A methionine sits at the middle of this site, on a helix and flanked in sequence by a phenylalanine and a tyrosine. It belongs to our target, a bacterial DUF721 domain-containing protein, and our binder is an antibody Fv. Every structure and outcome here comes from computation, and none from experiment.

The target: MKRKKFSIKPSQIPDIKTVLNETLKGSSLRLLLNKGVIINLFNEIINSLNPIFNSTVKVEDLNLKTKIIVVNVKNSTVKNEIFMYRSYIMNMINEKAGKKVINKIIFK

The starting Fv: VH: EVQLQQSGAELVRPGALVKLSCKASGFTSPNYIIHWVKQRPEQGLEWIGWILLGRDYTIYDPRFRGKASITADTSSNTAYLQLSSLTSEDAAVYYCATGRAGESPHVAYWGQGTTLTVSA VL: DIQMTQSPSSLFASLGGKVTITCKASQDIENLLAWFQHKPGKGPRLLIHYASTLQPGIPSRFSGSGSGRDYSFSISNLEPEDIATYYCLQLYAPSTFGGGTKLEIK

A model of the two together, with the target as the first chain:
Amino acid sequence: MKRKKFSIKPSQIPDIKTVLNETLKGSSLRLLLNKGVIINLFNEIINSLNPIFNSTVKVEDLNLKTKIIVVNVKNSTVKNEIFMYRSYIMNMINEKAGKKVINKIIFK
Amino acid sequence: EVQLQQSGAELVRPGALVKLSCKASGFTSPNYIIHWVKQRPEQGLEWIGWILLGRDYTIYDPRFRGKASITADTSSNTAYLQLSSLTSEDAAVYYCATGRAGESPHVAYWGQGTTLTVSA
Amino acid sequence: DIQMTQSPSSLFASLGGKVTITCKASQDIENLLAWFQHKPGKGPRLLIHYASTLQPGIPSRFSGSGSGRDYSFSISNLEPEDIATYYCLQLYAPSTFGGGTKLEIK
Repeated sequence: MKRKKFSIKPSQIPDIKTVLNETLKGSSLRLLLNKGVIINLFNEIINSLNPIFNSTVKVEDLNLKTKIIVVNVKNSTVKNEIFMYRSYIMNMINEKAGKKVINKIIFK
Repeated sequence: EVQLQQSGAELVRPGALVKLSCKASGFTSPNYIIHWVKQRPEQGLEWIGWILLGRDYTIYDPRFRGKASITADTSSNTAYLQLSSLTSEDAAVYYCATGRAGESPHVAYWGQGTTLTVSA
Repeated sequence: DIQMTQSPSSLFASLGGKVTITCKASQDIENLLAWFQHKPGKGPRLLIHYASTLQPGIPSRFSGSGSGRDYSFSISNLEPEDIATYYCLQLYAPSTFGGGTKLEIK
């Protein structure tokens, strides 16, 4: 069964400081904001590596219990390239999140 | 035009330490992966590790942890391979490799190789 | 650690002929495999990436195929300049070369 995915366009993702402050005030939003924060971190990191990634790479799913992020890549050349950075991407997400939130990236 | 220029041949004694260099030119962006590869005549090619230039992030083959240390100077676009506690097993030709950003898999361009000889 | 088993270790072939080299990975590597040509005194030359995609400037007589754990590389219409050692490299994690195939042309 596919879980309903939390999908946020990059331009609609609030900055991480704002999200963290509001999460502290409202616990009922925590799981959704945690996914949005992690997806925003992913998009920021891949954009800093190569801006073309933002137009061809999209997060499909994020499971916070298994710590697996699933990513669609429309172009096989881009898929091969971004795969080389996967260890760096995961390290930077976890470092910026302050804890291990991702341990695997699946590229589809 | 991407070019990799490696440092000259080295002759060292067992137990010593050596630092090899690989200078990249022809890039306009700082986010490149530099691979290091060892080549011995009877052993073929062995991948050592890579560094993400500009981010100072490294990945190693487990068999080279403790032997090899990969670093970089981003201001000069130079990657370094340091080999410690040298033995005859370390005598080899060492290559660096990279690719253009946006061109996978970052192993399209190769340096000329550096020959390391280890003798008593 | 991903082991790459490359076969054969050496080949003899005729000009104009065809050869095929294989690499088998110890696990699924999702087509993250490259093929290289290595000649003495020169650095390796990338021929094919992502299992089957030719590098720009590489003749179409070089080809690659495969998926999962099993990959093949072929050279058709062999020319004298094809005398070299050929390697596969998995780029899945951490990278591993195959043992190499030395090609000689008679």

Numbering runs sequentially along each chain, without an antibody numbering scheme. The methionine is target M84, and at the outset it lies against heavy-chain I33 and light-chain L91. Each round alters the incumbent, the best design so far.

Light-chain L32, in CDR-L1, rests on target F83. How should the L32Y variant be ranked against the starting design?

Prediction: Above it. The tyrosine keeps F83 and also reaches target N80, probably because a broad ring covers more of the helix than leucine can. L32Y is carried forward.

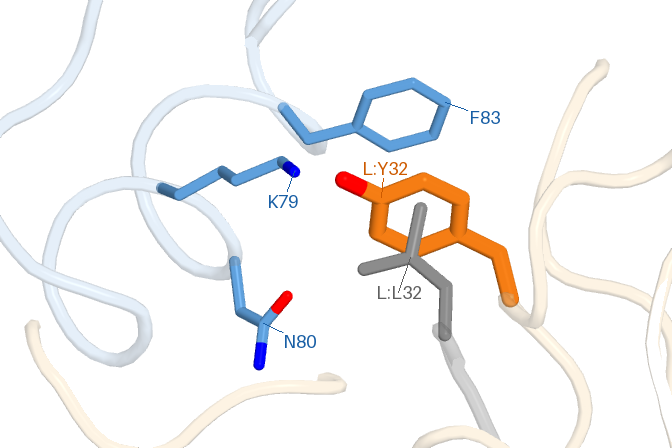
Light-chain L32Y beside target K79, N80 and F83, with the old side chain gray, the new one orange and the target's residues blue. Here and below, any dashes link polar atoms that lie close in one sampled model; a bond that most other predictions lack is treated as absent in the text.

In CDR-H3, heavy-chain A101 grazes target E81, and H106 has only marginal contact with target Y85. Does A101S/H106P make a better or a worse binder?

Prediction: A better binder. The serine hydrogen-bonds to target N50 and E81, while the proline lies against N80 and M84. Heavy-chain H35 and W50 also close on M84, although heavy-chain Y57 gives up some contacts. A satisfied hydroxyl and a stiffer loop could both help, and this round cannot divide the credit. Both substitutions join the incumbent.

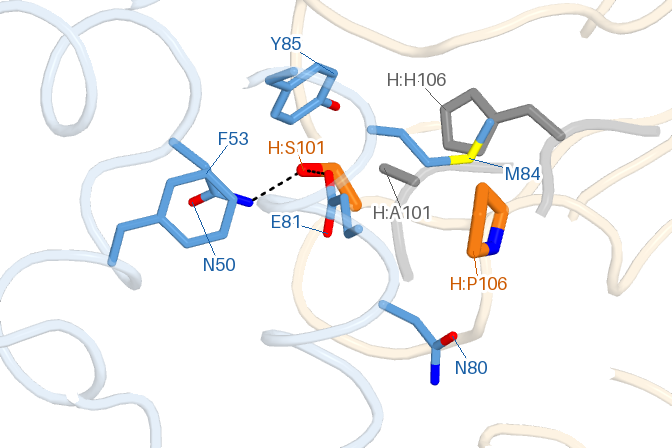
Heavy-chain A101S/H106P with target N50, F53, N80, E81, M84 and Y85.

Heavy-chain S104, in the same loop, now only brushes target T77. What does S104E do to the interaction?

Prediction: It loosens it greatly. The glutamate finds no steady partner, and heavy-chain S29 and N31 lose hydrogen bonds to the backbone of target L49. So faint an original contact hardly explains the loss; perhaps the added charge or length unsettles the loop. S104 stays.

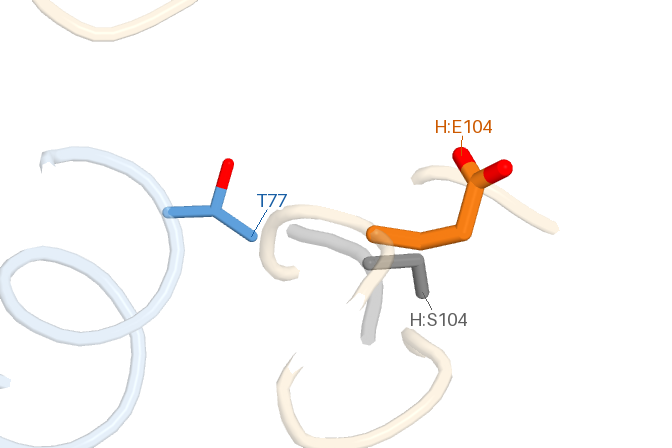
Heavy-chain S104E near target T77.

Heavy-chain S101 hydrogen-bonds to target N50 and E81. Does the S101I variant show enhanced affinity?

Prediction: No, sharply diminished. Isoleucine touches target N50, F53, E81 and Y85, but the serine's hydrogen bonds vanish, as does the one from neighboring G102 to E81. Extra nonpolar contact seems a poor trade for leaving polar groups unpartnered. The serine is kept.

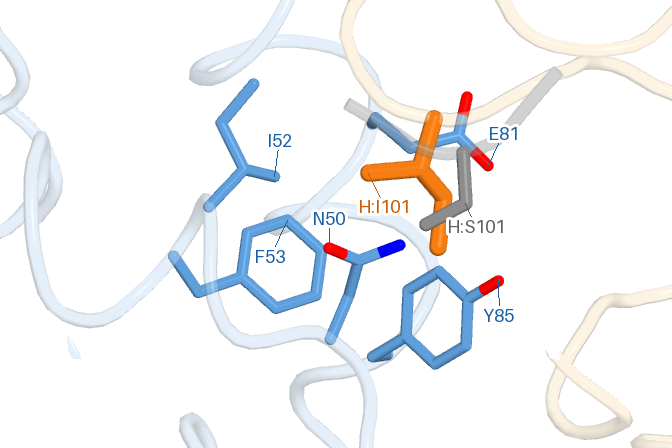
Heavy-chain S101I among target N50, I52, F53, E81 and Y85.

Heavy-chain R55, in CDR-H2, lies against target S48 and Y88 and hydrogen-bonds to both, while heavy-chain P106 covers N80 and M84. Where should R55N/P106G rank against the incumbent?

Prediction: Far below it. The model cannot place this variant on the target with confidence, so there are no new contacts to read. Asparagine may be too short, or glycine may leave CDR-H3 too flexible, and we cannot tell which matters. Neither is adopted.

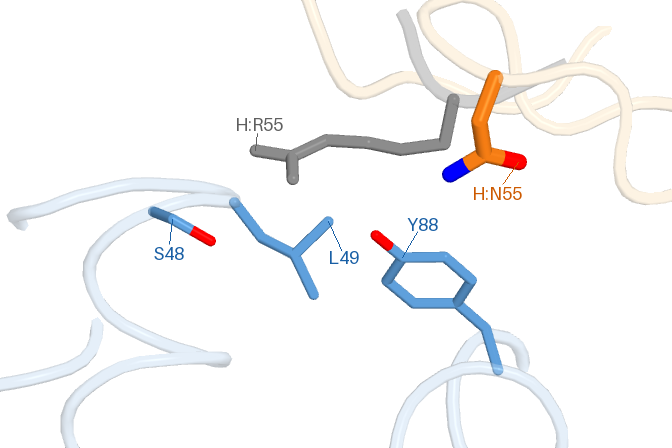
Heavy-chain R55N with target S48, L49 and Y88, the variant laid onto the earlier design's pose.

In the incumbent, light-chain Y32 spans target K79, N80 and F83. Is the binder better or worse with Y32S?

Prediction: Worse. Serine retains only F83, and new light-chain contacts from H49 to target N80 and from Y92 to R86 do not make up the difference. A hydroxyl without the ring apparently covers too little surface, so the tyrosine remains.

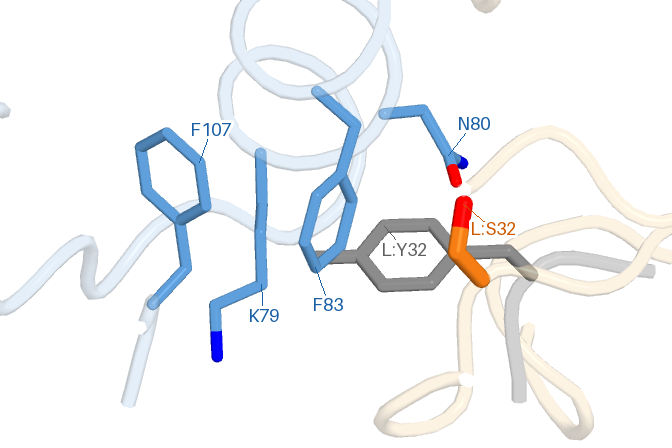
Light-chain Y32S with target K79, N80, F83 and F107.

Heavy-chain G102 hydrogen-bonds through its backbone to target E81. What happens to the interaction with G102I?

Prediction: It loosens severely. Isoleucine meets target I52, but the bond to E81 is lost and the heavy chain's contacts around L49 rearrange. The loop probably needs glycine's small size or backbone freedom here, and the incumbent keeps it.

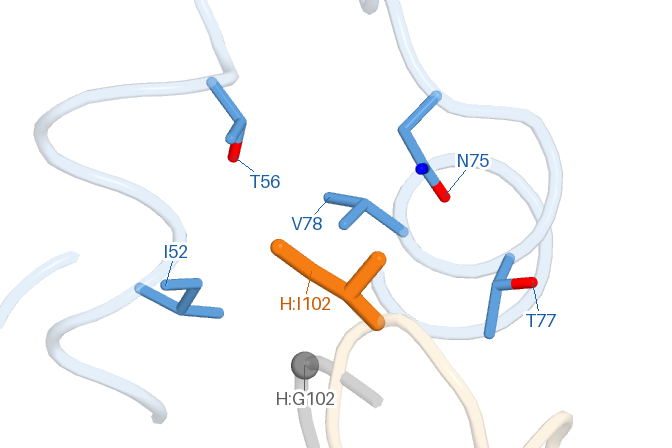
Heavy-chain G102I with target I52, T56, N75, T77 and V78, the old binder laid onto the new pose.

Light-chain Y32 covers target K79, N80 and F83, and light-chain Y50, in CDR-L2, covers S76, K79 and N80. Is affinity enhanced by Y32V/Y50H?

Prediction: No, diminished. Valine scarcely reaches N80; histidine keeps S76 and hydrogen-bonds to N80, but neither holds K79. The result fits a need for a ring at position 32, though the histidine may share the blame. Both tyrosines stay.

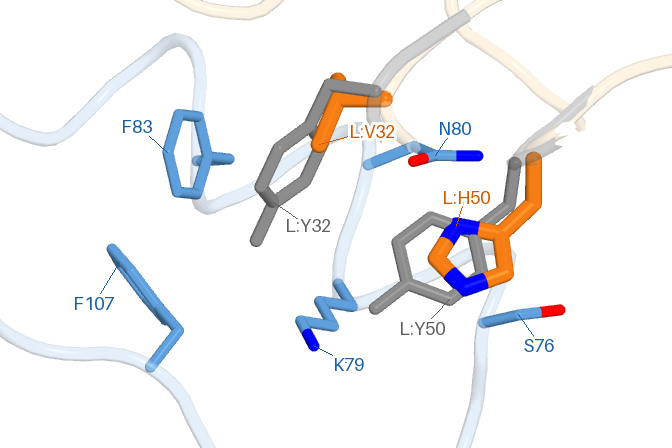
Light-chain Y32V/Y50H with target S76, K79, N80, F83 and F107.

Heavy-chain R55 bonds to target S48 and Y88, and heavy-chain S101 to N50 and E81. How does R55K/S101A rank against the incumbent?

Prediction: Far below it. Lysine rests on target L49 and Y88 without hydrogen bonds, alanine only skims N50 and E81, and heavy-chain H35 and W50 let go of M84. Polar contacts disappear at both positions, so this round alone cannot assign the cost. The pair is discarded.

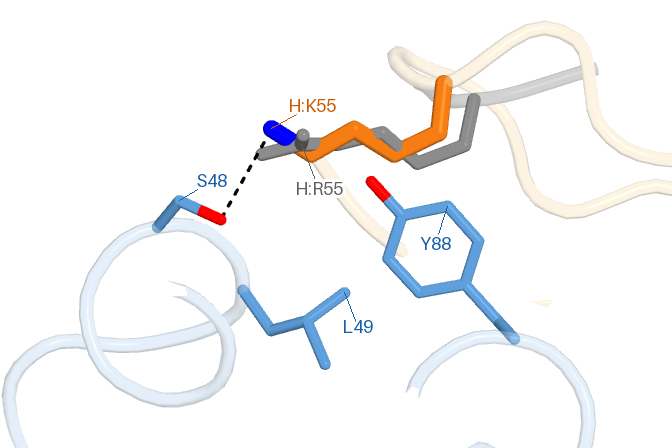
Heavy-chain R55K, one substitution of the pair, with target S48, L49 and Y88.

Heavy-chain P106 sits on target N80 and M84, while light-chain A93, in CDR-L3, just grazes R86. Do heavy-chain P106R and light-chain A93L together give a better or a worse binder?

Prediction: A much worse binder. Arginine still reaches N80 and M84, and leucine makes only glancing contact with M84, R86 and S87. Heavy-chain H35 and W50 again leave M84. Either larger side chain might crowd the methionine, or the loop may miss proline's rigidity. The incumbent is unchanged.

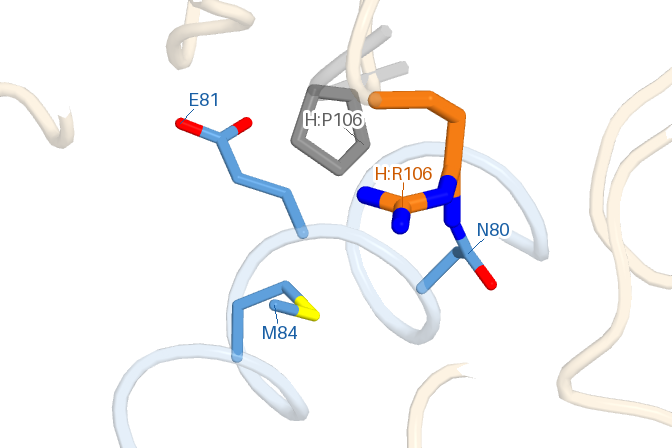
Heavy-chain P106R, one substitution of the pair, with target N80, E81 and M84.

Return to heavy-chain G102 and its backbone bond to target E81. What does G102N do to the interaction?

Prediction: It loosens it greatly. The bond to E81 survives, so losing that bond cannot be the whole story at this position. As with isoleucine, heavy-chain S29 parts from target L49 and H35 from M84, suggesting that a side chain here shifts the wider fit. Glycine stays.

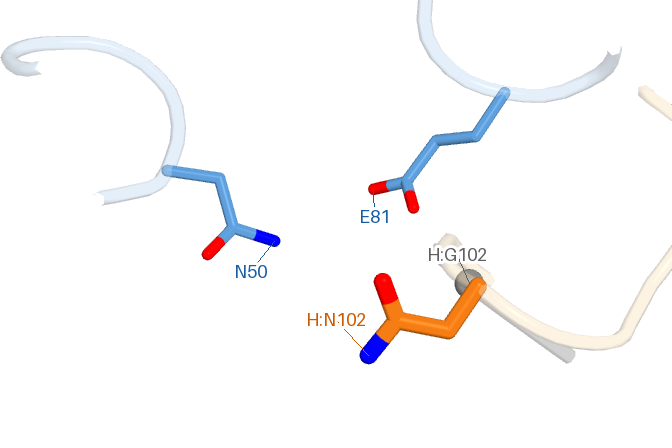
Heavy-chain G102N with target N50 and E81, the old binder laid onto the new pose.

Light-chain L91, in CDR-L3, leans on target M84. Does L91I bring enhanced affinity?

Prediction: No, comparable. Isoleucine keeps M84 and adds N80. The two side chains match in size and nonpolar character, and seem to serve the methionine equally well. With no clear gain, L91 is retained.

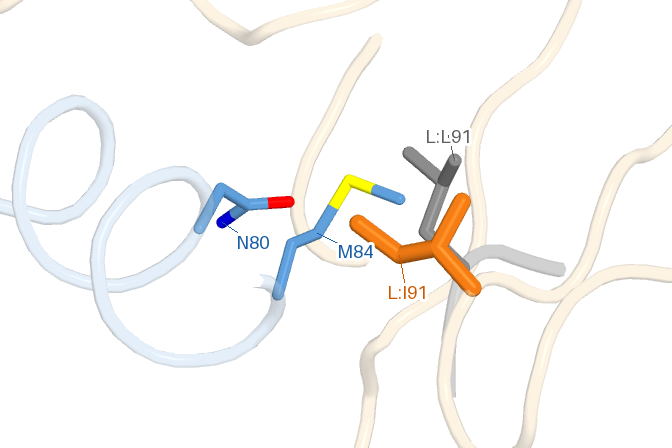
Light-chain L91I beside target N80 and M84.

Heavy-chain R55 still hydrogen-bonds to target S48 and Y88. How should R55K on its own be ranked against the incumbent?

Prediction: About level with it. Lysine forms none of those bonds but lies along S48, L49 and Y88, so a long, positively charged side chain appears to suffice. This also points to S101A as the main cost in R55K/S101A. The incumbent keeps arginine.

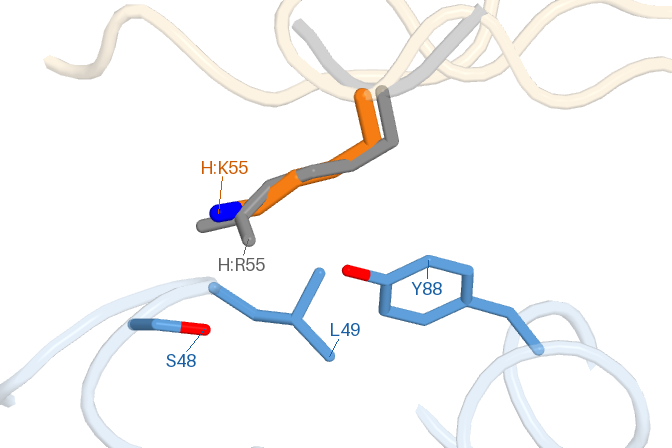
Heavy-chain R55K with target S48, L49 and Y88.

Consider heavy-chain S101 again, with its bonds to target N50 and E81. Does S101D make the binder better or worse?

Prediction: Much worse. Aspartate still hydrogen-bonds to N50, but it puts a negative charge close to E81, where repulsion is likely. Taken with isoleucine and alanine, this suggests that the position needs a small, neutral hydrogen-bond donor. Serine remains.

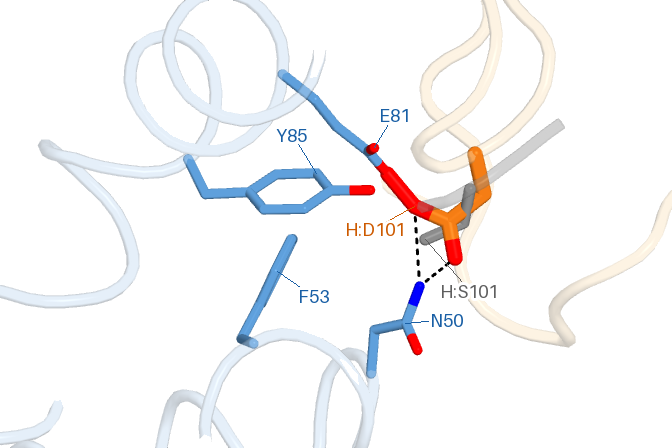
Heavy-chain S101D with target N50, F53, E81 and Y85.

Light-chain Y32 lies across target K79, N80 and F83. What does Y32F do to the interaction?

Prediction: Nothing notable; the interaction holds. Phenylalanine covers the same residues. Since leucine, serine and the valine-containing variant all fare worse in the models, the ring seems to do the work and the hydroxyl looks dispensable. Y32 stays in place.

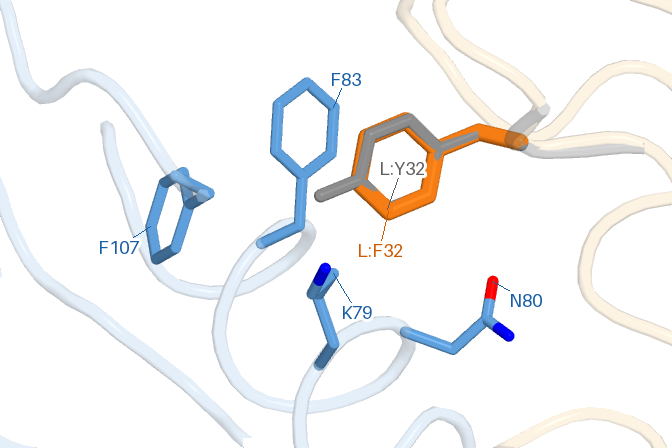
Light-chain Y32F with target K79, N80, F83 and F107.

Heavy-chain L52, in CDR-H2, nestles against target Y85 and Y88. Does the L52P variant show enhanced affinity?

Prediction: No, greatly diminished. Proline keeps Y85 but loses Y88, and heavy-chain N31 and R55 each lose a hydrogen bond to target S48. Proline is probably too short to bridge the tyrosines, and it may also distort the loop. Leucine is kept.

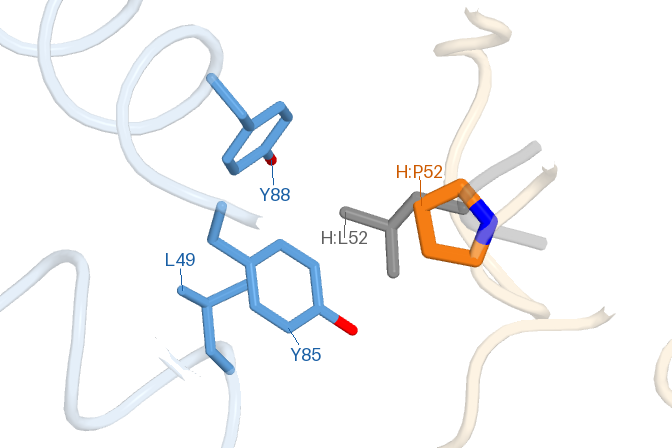
Heavy-chain L52P with target L49, Y85 and Y88.

Heavy-chain I33, in CDR-H1, touches target M84 and Y85. Where should I33W rank against the incumbent?

Prediction: Above it. Tryptophan keeps both and extends to E81, and heavy-chain Y57 exchanges a hydrogen bond to target N91 for one to the backbone of Y88. The S29 contact with L49 and the H35 contact with M84 go, as in many weaker variants, so those losses alone cannot decide an outcome. The broad indole probably fills this part of the interface more fully. I33W is carried forward.

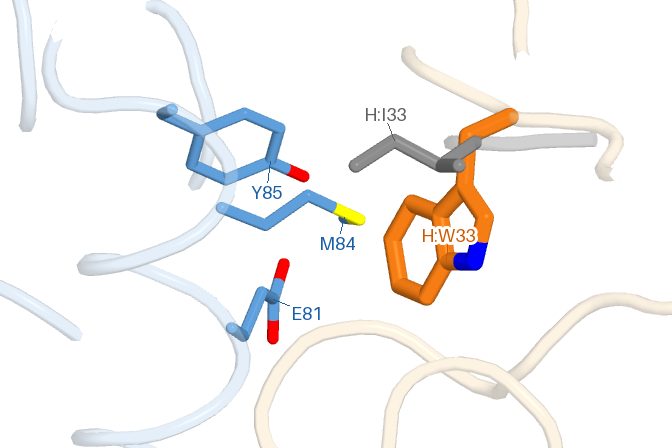
Heavy-chain I33W with target E81, M84 and Y85.

The best design overall therefore carries heavy-chain I33W/A101S/H106P and light-chain L32Y. It is predicted to bind far better than the start, with a confidently modelled interface.

Its sequence: VH: EVQLQQSGAELVRPGALVKLSCKASGFTSPNYWIHWVKQRPEQGLEWIGWILLGRDYTIYDPRFRGKASITADTSSNTAYLQLSSLTSEDAAVYYCATGRSGESPPVAYWGQGTTLTVSA VL: DIQMTQSPSSLFASLGGKVTITCKASQDIENYLAWFQHKPGKGPRLLIHYASTLQPGIPSRFSGSGSGRDYSFSISNLEPEDIATYYCLQLYAPSTFGGGTKLEIK

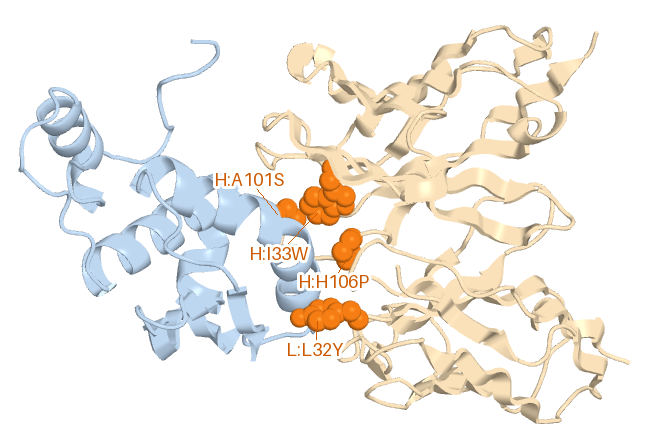
The whole final complex, with the target pale blue, the binder pale orange and the side chains that differ from the start as orange spheres.

So what does this target want from a binder? The predictions favor broad aromatic cover along its helix: tryptophan at heavy-chain 33 over E81, M84 and Y85, and tyrosine or phenylalanine at light-chain 32 over K79, N80 and F83. They favor leucine at heavy-chain 52 against target Y85 and Y88, and accept arginine or lysine at heavy-chain 55 and leucine or isoleucine at light-chain 91.

At target N50 and E81, the predictions favor a compact CDR-H3, with heavy-chain S101 supplying a neutral hydroxyl and G102 a bare backbone. Heavy-chain P106 against target N80 and M84 belongs to the favored design, though it is never tested alone. On the heavy chain, the models argue against bulk, negative charge or a missing hydroxyl at 101, a side chain at 102, glutamate at 104 and proline at 52. On the light chain, they argue against giving up the ring at 32.